The binder, an antibody Fv, covered a surface made mostly of loops on small ribosomal subunit protein uS8 from Anaeromyxobacter sp. One loop offered leucine and methionine alongside arginine and asparagine, another carried acidic side chains, and a nearby strand contributed a tryptophan.

Target sequence: MSFTDPIGDMLTRIRNASSARHEKVLVPASRLKVRIAEVLREEGFIKDFVLHEDGVQGAITIVLKYSADREPAISDIKRVSKPGLRRYVATDSIPRVLNGMGVAILSTSKGVMVDREARKQKVGGELICTVW

Starting binder: VH: QVQLVQSGAEVKKPGASVKVSCKAFGYTFKKSAMHWVRQAPGQGLEWVGWIKLSYDKTKYAQKFQGRVTMTRDTSISTAYMELSRLRSDDTAVYYCARVKFTDDNQRSTVWGQGTMVTVSS VL: DIQMTQSPSSVSASVGDRVTIACRASQDIFKSLNWYQQRPGKAPQLLIYAAKNLESGVPSRFSGSGSGTDFTLTINSLQPEDFATYYCQQFYDGLATFGGGTKLEIK

Predicted starting complex, target first:
Amino acid sequence: MSFTDPIGDMLTRIRNASSARHEKVLVPASRLKVRIAEVLREEGFIKDFVLHEDGVQGAITIVLKYSADREPAISDIKRVSKPGLRRYVATDSIPRVLNGMGVAILSTSKGVMVDREARKQKVGGELICTVW
Amino acid sequence: QVQLVQSGAEVKKPGASVKVSCKAFGYTFKKSAMHWVRQAPGQGLEWVGWIKLSYDKTKYAQKFQGRVTMTRDTSISTAYMELSRLRSDDTAVYYCARVKFTDDNQRSTVWGQGTMVTVSS
Amino acid sequence: DIQMTQSPSSVSASVGDRVTIACRASQDIFKSLNWYQQRPGKAPQLLIYAAKNLESGVPSRFSGSGSGTDFTLTINSLQPEDFATYYCQQFYDGLATFGGGTKLEIK
Repeated sequence: MSFTDPIGDMLTRIRNASSARHEKVLVPASRLKVRIAEVLREEGFIKDFVLHEDGVQGAITIVLKYSADREPAISDIKRVSKPGLRRYVATDSIPRVLNGMGVAILSTSKGVMVDREARKQKVGGELICTVW
Repeated sequence: QVQLVQSGAEVKKPGASVKVSCKAFGYTFKKSAMHWVRQAPGQGLEWVGWIKLSYDKTKYAQKFQGRVTMTRDTSISTAYMELSRLRSDDTAVYYCARVKFTDDNQRSTVWGQGTMVTVSS
Repeated sequence: DIQMTQSPSSVSASVGDRVTIACRASQDIFKSLNWYQQRPGKAPQLLIYAAKNLESGVPSRFSGSGSGTDFTLTINSLQPEDFATYYCQQFYDGLATFGGGTKLEIK
């Protein structure tokens, strides 16, 4: 809020909207945010997203996902690496989130990916967030 | 203090199904999971599967895939395990165990008392 | 699936003895290994999590070590209440595979 952490802002908007049981949440677009949304969709934490490229910045509409009894697919989403305190991990130090019940999302030299994919490709990187 | 109380013992015939319940008392964290573990008489512990209590995602051991269904009812803090097409080697004590999450790991620190399921003709 | 091999399957020992129990994973599981104690007729109880960390209330005579594929539970100076069955369990792959168990009997 008081400082430019656009990824932190995205994750906070998702967390708040999920807790409030909103169907959708809007965030300002960026390449990294689109990659994070793609990973969240692939891992089943969100239903879908739509990139709106109108205007100067563009926006992402994230469609949140809920069970039949209206519990969010996202139980928690936590920012790890921050602009003021970056967190990098080597391949052998990539954390497991709840021993595979959740995921860690990393920014690596080979792209944005989840912890298991980073281990498979034998790359480390910046530990962006954990989701479960 | 979290406590897990399981349903009572069951006697079943081969081919039948059994549904074991596990009710949580005390602090129940919706952001949690529950393991089901069984133990045949005189044998070791065998993991059956887990269920994410906040969002009915499940994962089953391969041996039980297709015969086990795990569910939960968050309104009454109760998890269920149903095992179908029972056979005599399904005779075991079935435990529920609530998963505690710490750092990058998980562990089962609270266990139910166990439910004996006997399958005999 | 990850297989957990536990040895020995049983051991006889006396009060005051030191006992070591081994657990081997079929692949690298880093430190994603727990140890449980089960007394007859009781549910298992957690002793050690993440290979080496003592659970609250567990006596310091218990210790765990190892990483990767080879893990060890050590009990220094056995007490009468330690005669039980011990299980290792991995949590690496989103499954929770147990070892076969080690029964610790009084000599």

All structures and binding changes described here were computed, and none was measured. Numbering runs sequentially along each chain rather than by an antibody scheme. Each variant was built from, and compared with, the best design so far, called the reference.

## Variant 1: heavy-chain D104E and N105H

Per the model, heavy-chain D104E with N105H probably left recognition of the target intact. In CDR-H3, the aspartate had made no steady contact, whereas the glutamate's backbone hydrogen-bonded to target N99. The histidine only grazed N99, as the asparagine had. Contacts elsewhere came and went, and neither mutation was kept.

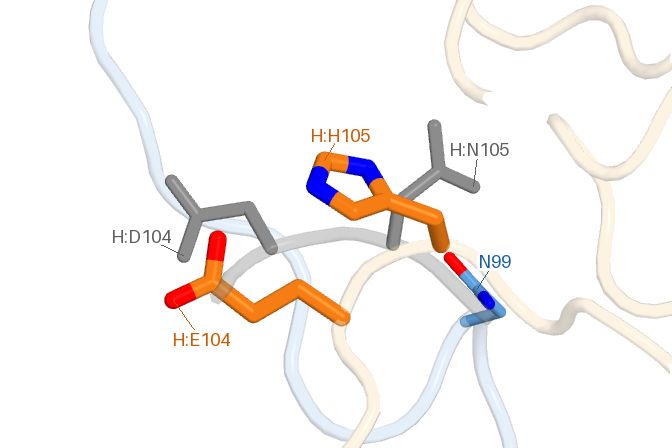
Heavy-chain D104E and N105H near target N99, with old side chains gray, new ones orange and target residues blue. These views use one predicted model apiece and draw its polar contacts as dashes; the text goes by what most predictions agree on, which may be fewer bonds.

## Variant 2: heavy-chain S54Y, light-chain G94Y

With heavy-chain S54Y and light-chain G94Y, the binder was predicted to hold the target less firmly. The serine had hydrogen-bonded to target S75, and the glycine had bonded backbone to backbone with target N99. Two bulky rings may have been hard to accommodate, but the pose was too uncertain to tell.

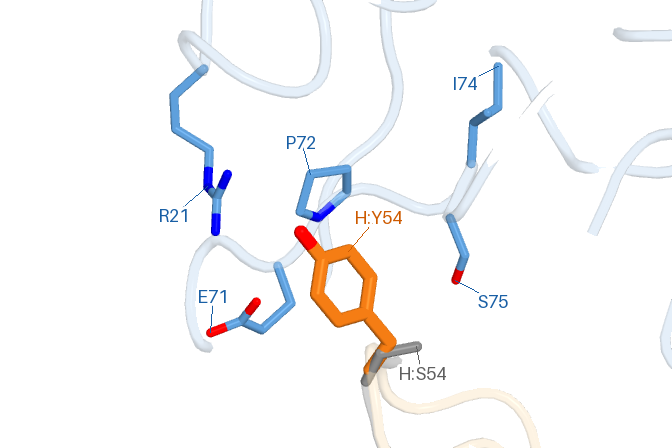
Heavy-chain S54Y with target E71, P72 and S75.

## Variant 3: light-chain K52D

All told, the light-chain K52D variant probably bound more weakly in the model. The mutation reversed a charge in CDR-L2, but the lysine had no stable target contact and the variant had no reliable pose, so contacts did not explain the result.

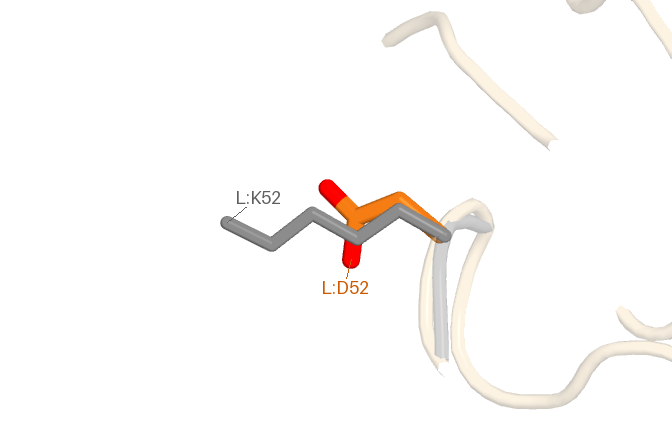
Light-chain K52D, with no target residue near enough to draw.

## Variant 4: heavy-chain Q106L, light-chain Y92Q

The binder bearing heavy-chain Q106L and light-chain Y92Q was predicted to outperform the reference by a wide margin. Heavy-chain Q106 had rested against target M101. Leucine reached L98 and N99 as well, and its backbone hydrogen-bonded to N99. Light-chain Q92 still lay against target R96, without tyrosine's hydrogen bond, while light-chain D93 gained a salt bridge to that arginine. Broader packing or the new charge pair may have helped, and both mutations entered the reference.

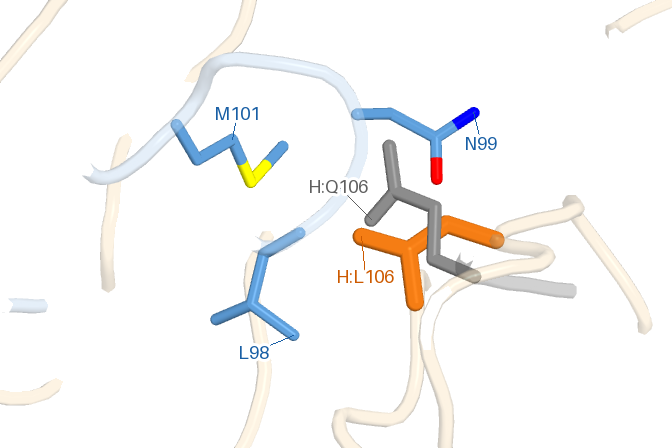
Heavy-chain Q106L with target L98, N99 and M101.

## Variant 5: heavy-chain K52F and K57R, light-chain S32Y

Per the model, heavy-chain K52F and K57R with light-chain S32Y enhanced recognition of the target. Phenylalanine gave up lysine's hydrogen bonds to target A73 and S75, kept its W132 contact and added M101, a fitting partner for an aromatic ring. Arginine replaced a scarcely engaged lysine, lying against target F45 and bonding to the A73 backbone. Tyrosine covered target R96 and N99, where serine had only brushed N99. All three were carried forward, their separate contributions unknown.

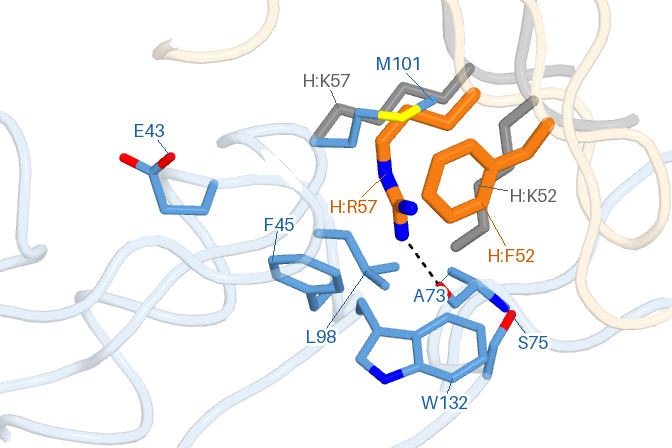
Heavy-chain K52F and K57R with target F45, A73, M101 and W132.

## Variant 6: heavy-chain F52I, Y55F and S108L

With heavy-chain F52I, Y55F and S108L, the modelled binder held the target about as firmly. Isoleucine kept target M101 but lost W132. The new phenylalanine retained tyrosine's contacts with target Y66, S67, P72 and A73 and added K65, suggesting that the hydroxyl was dispensable. Neither serine nor leucine at heavy-chain 108 steadily engaged the target. The reference stood.

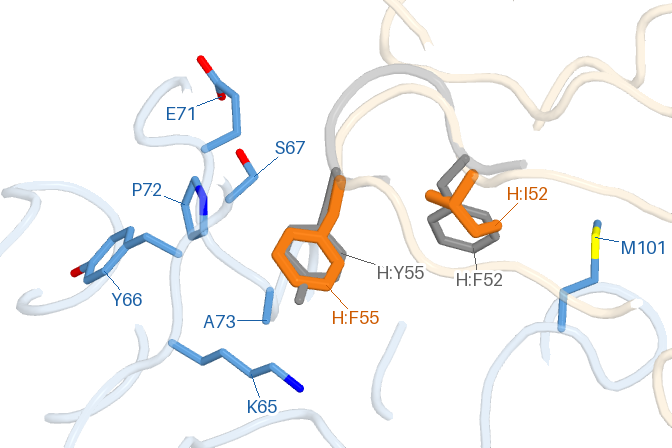
Heavy-chain Y55F and F52I with target Y66, S67, P72 and M101.

## Variant 7: heavy-chain L106N, light-chain G94Y

All told, the variant with heavy-chain L106N and light-chain G94Y was computed to bind far more weakly. Asparagine exchanged leucine's packing against target L98 for hydrogen bonds to the L98 and N99 backbone. Tyrosine bonded to the backbone of target G100, where glycine had bonded to N99, and leaned on R116. Light-chain F91 also lost N99, so a disturbed fit of CDR-L3 was one plausible cause.

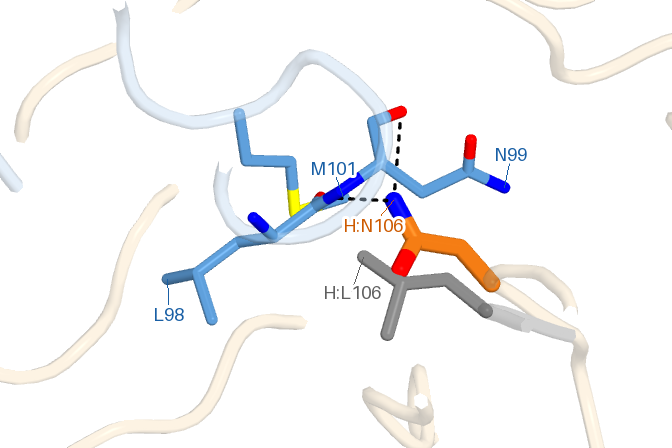
Heavy-chain L106N with target L98, N99 and M101.

## Variant 8: heavy-chain T102S, light-chain F30D and Q92Y

The binder bearing heavy-chain T102S with light-chain F30D and Q92Y performed like the reference in the prediction. The first two positions had marginal contact at most, before or after. Tyrosine added hydrogen bonds to target R96, which glutamine had simply rested against, but light-chain D93 lost its R96 salt bridge and its backbone bond to target N99. These changes may have cancelled, and none of the mutations was kept.

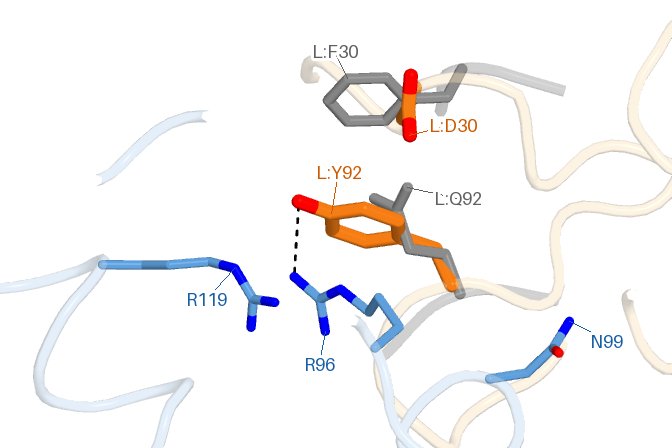
Light-chain Q92Y and F30D with target R96, N99 and R119.

## Variant 9: light-chain Q92Y

Per the model, light-chain Q92Y alone probably left recognition intact, and it was not adopted. Tyrosine again added hydrogen bonds to target R96, while light-chain D93 lost its bonds to target R96, N99 and R119. This neutral reversal pointed to heavy-chain Q106L as the likelier source of the gain in variant 4, although the surrounding design had since changed.

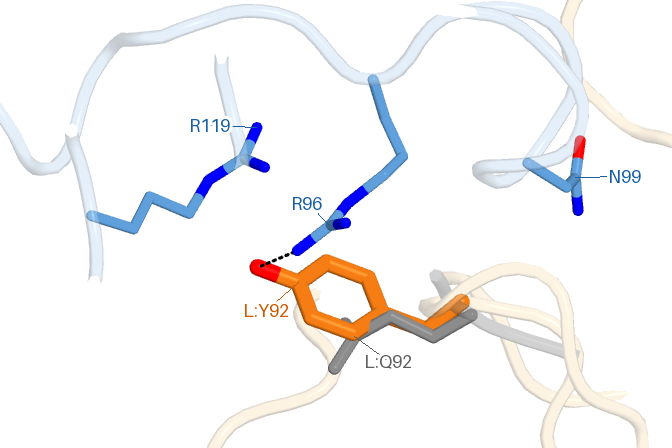
Light-chain Q92Y with target R96, N99 and R119.

## Variant 10: heavy-chain D56P

With heavy-chain D56P, the binder was predicted to hold the target slightly more firmly. Aspartate had hardly reached target S67, whereas the proline ring settled against it. Proline also restricts backbone motion, which may have steadied CDR-H2. This variant became the reference.

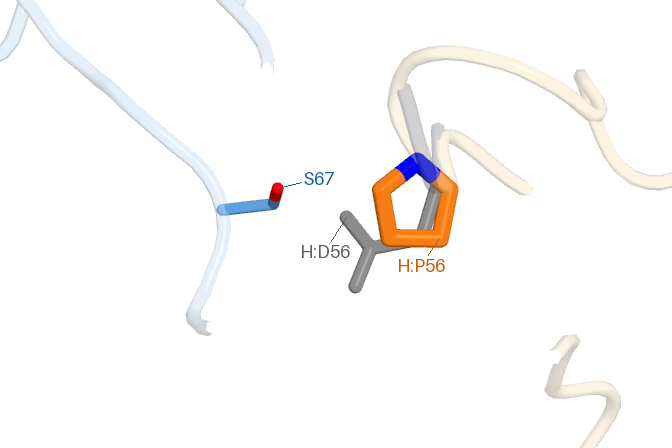
Heavy-chain D56P beside target S67.

## Variant 11: heavy-chain Y55H, light-chain F91E and Q92E

All told, the variant combining heavy-chain Y55H with light-chain F91E and Q92E was expected to bind far more weakly. The pose shifted, and histidine left tyrosine's patch on target Y66, S67, P72 and A73 for S75 and W132. Light-chain E91 lost phenylalanine's contacts with target N99 and M101, bonding through its backbone to R96. Light-chain E92 left target R96 for salt bridges with R116 and R119. The new charge pairs apparently could not make up for the disrupted aromatic packing.

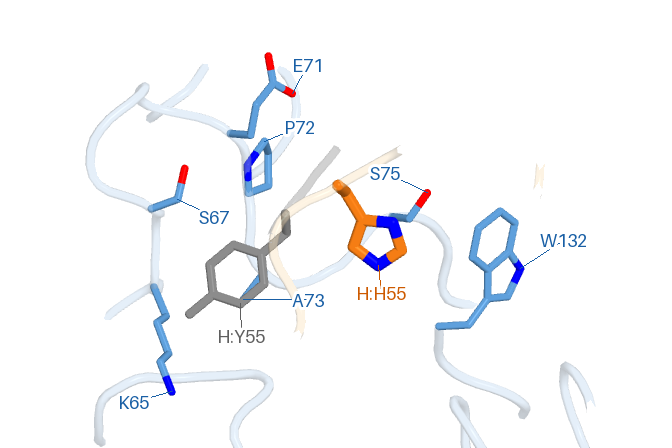
Heavy-chain Y55H with target S67, P72, S75 and W132.

## Variant 12: heavy-chain P56Y, light-chain Y32S and G94Y

The binder bearing heavy-chain P56Y with light-chain Y32S and G94Y fell far short of the reference in the model. Heavy-chain Y56 only skimmed target S67, where proline had nestled. Light-chain S32 replaced a ring's coverage of target R96 and N99 with a hydrogen bond to R96. Light-chain Y94 met target G100, D115 and R116 but again lacked glycine's backbone bond to N99. Any of these changes could have contributed.

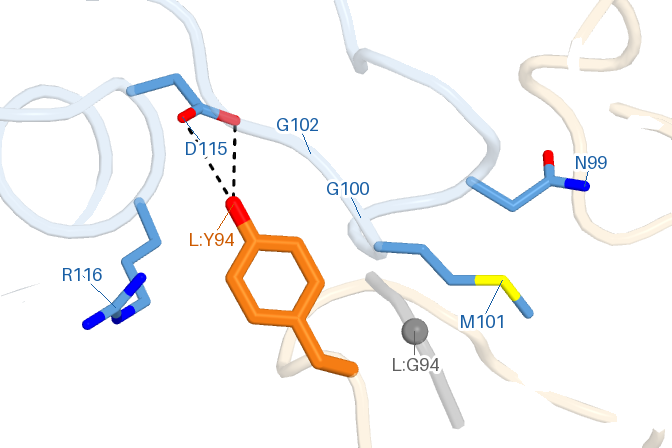
Light-chain G94Y with target N99, G100, D115 and R116.

## Variant 13: heavy-chain L106G, light-chain Q92Y

Per the model, heavy-chain L106G with light-chain Q92Y impaired recognition of the target. Glycine preserved the backbone bond to target N99 but lost leucine's packing against L98 and N99. Tyrosine added hydrogen bonds to target R96 and contact with R119. Because Q92Y alone had been neutral, glycine was the likelier cause, perhaps by making CDR-H3 more flexible.

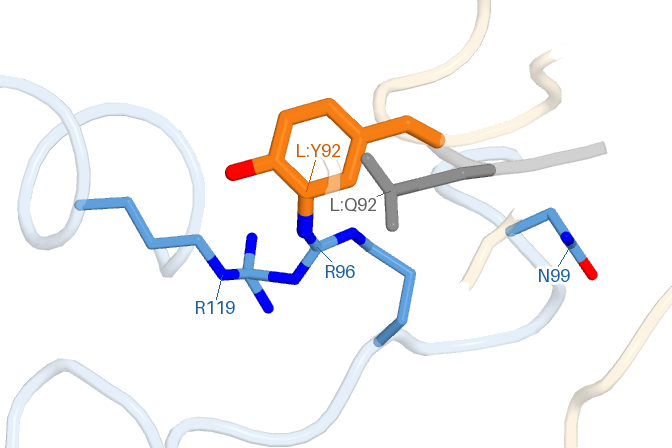
Light-chain Q92Y near target R96, N99 and R119.

## Variant 14: heavy-chain S54Y, light-chain F91T and D93S

All told, the variant with heavy-chain S54Y and light-chain F91T and D93S was predicted to bind far more weakly. Tyrosine engaged target E71 and S75, which the original serine had scarcely touched. However, threonine lost phenylalanine's hold on target N99 and M101, bonding through its backbone to R96 instead. Light-chain S93 lost aspartate's salt bridges to target R96 and R119 and its backbone bond to N99. The CDR-L3 losses offered a plausible explanation, though no mutation was isolated.

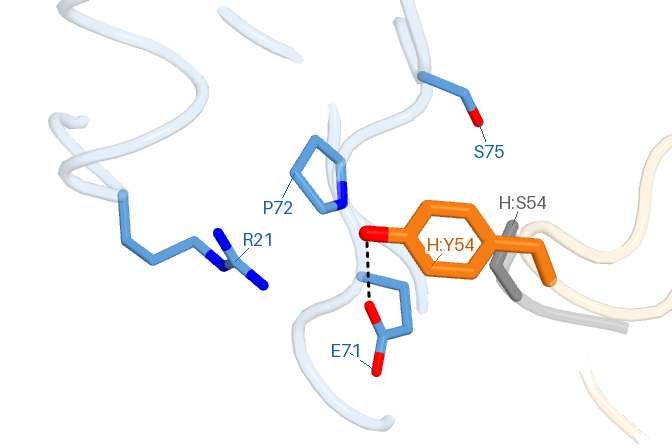
Heavy-chain S54Y with target R21, E71, P72 and S75.

## Variant 15: heavy-chain L106N, light-chain Q92Y

The binder bearing heavy-chain L106N and light-chain Q92Y was computed to perform like the reference, which stayed in place. Asparagine lost leucine's contact with target L98 but added a hydrogen bond to N99, while tyrosine kept glutamine's contact with target R96 and bonded to it through the backbone. Since L106N was tolerated here, light-chain G94Y became the stronger suspect in variant 7.

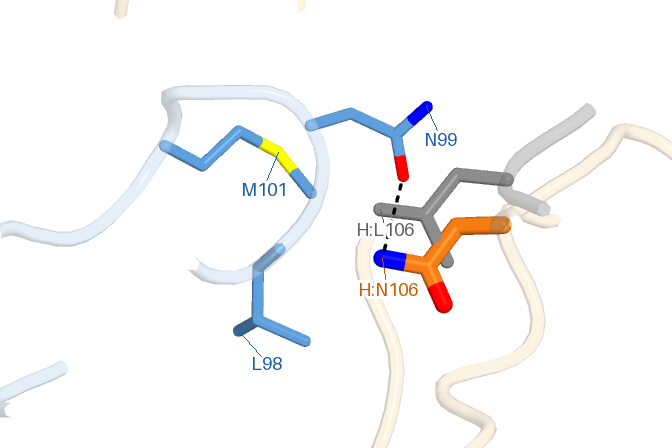
Heavy-chain L106N near target L98, N99 and M101.

## Variant 16: heavy-chain L106H

Per the model, heavy-chain L106H probably left recognition intact, and it was not kept. Histidine made no steady target contact, whereas leucine had engaged target L98 and N99. Heavy-chain K30 gained a salt bridge to target E71, but this also appeared in weaker variants, so the contacts did not readily explain the tolerance.

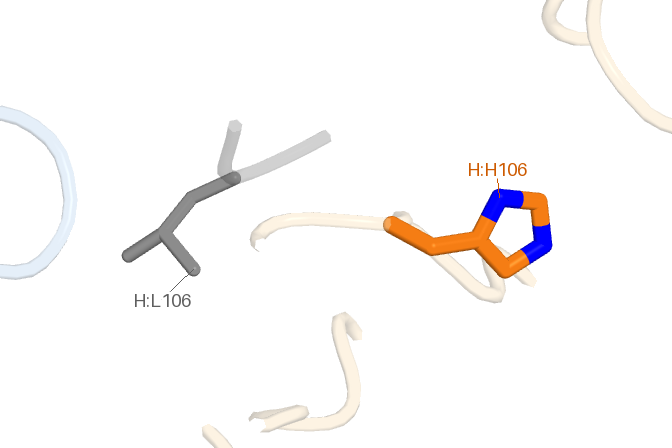
Heavy-chain L106H, with no target residue near enough to draw.

## Variant 17: heavy-chain A33K

With heavy-chain A33K, the modelled binder held the target less firmly. Lysine pressed against target M101, which alanine had only brushed. Meanwhile, heavy-chain F101 lost target L98 and M101, and heavy-chain L106 also lost L98. The long, charged side chain seemed to crowd its neighbours off this hydrophobic patch.

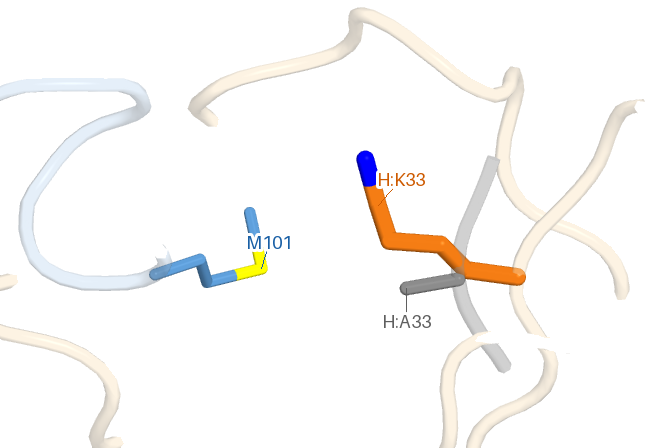
Heavy-chain A33K beside target M101.

## Variant 18: light-chain F30E and Y32L

All told, the light-chain F30E and Y32L variant was predicted to bind much like the reference. Glutamate formed a salt bridge with target R96, which phenylalanine had merely grazed, while leucine surrendered most of tyrosine's contact with target R96 and N99. Gain and loss may have balanced, and neither mutation was retained.

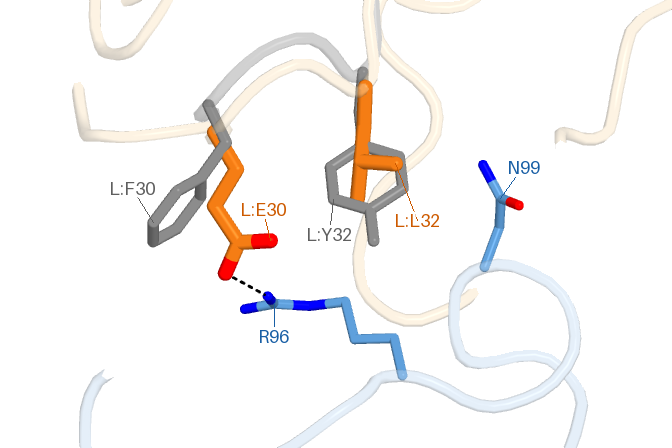
Light-chain Y32L and F30E with target R96 and N99.

## The final design and what the target wants

The best design was variant 10, predicted to bind far better than the start. It carried heavy-chain K52F, D56P, K57R and Q106L with light-chain S32Y and Y92Q.

Final binder: VH: QVQLVQSGAEVKKPGASVKVSCKAFGYTFKKSAMHWVRQAPGQGLEWVGWIFLSYPRTKYAQKFQGRVTMTRDTSISTAYMELSRLRSDDTAVYYCARVKFTDDNLRSTVWGQGTMVTVSS VL: DIQMTQSPSSVSASVGDRVTIACRASQDIFKYLNWYQQRPGKAPQLLIYAAKNLESGVPSRFSGSGSGTDFTLTINSLQPEDFATYYCQQFQDGLATFGGGTKLEIK

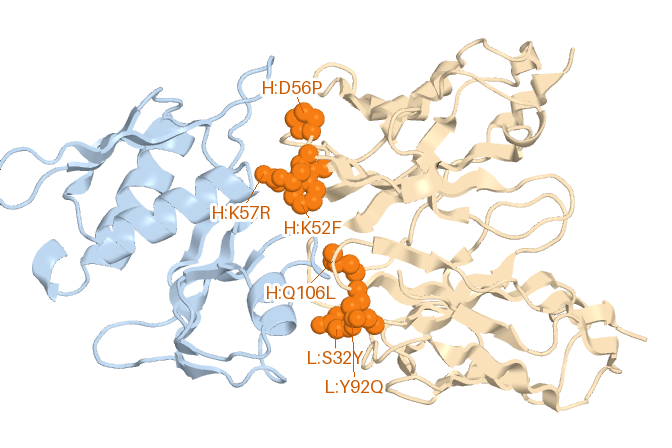
The whole final complex, with the target pale blue, the binder pale orange and side chains that differ from the start as orange spheres.

The predictions favored an aromatic cluster around target L98, M101 and W132, supplied by heavy-chain W50, F52 and F101, with a small residue at heavy-chain 33. Isoleucine was tolerated at heavy-chain 52 alongside other mutations. Leucine suited heavy-chain 106, though asparagine and histidine were also tolerated. Along the target stretch from Y66 to A73, the favored arrangement was tyrosine or phenylalanine at heavy-chain 55, proline at 56 and arginine at 57.

Around target R96 and N99, the predictions favored an aromatic light-chain F91, an acidic D93 and a compact G94, all making backbone bonds to N99, although these positions were only ever mutated in combination. Light-chain 92 accepted glutamine or tyrosine, and light-chain Y32 could give way to leucine when paired with F30E.

The model argued against lysine at heavy-chain 33, probably against glycine at heavy-chain 106 and aspartate at light-chain 52, and against combinations that removed the light-chain F91 ring or put tyrosine at light-chain 94 or heavy-chain 54. Overall, it favored preserving the fit around the target loop from R96 to M101 over adding salt bridges elsewhere.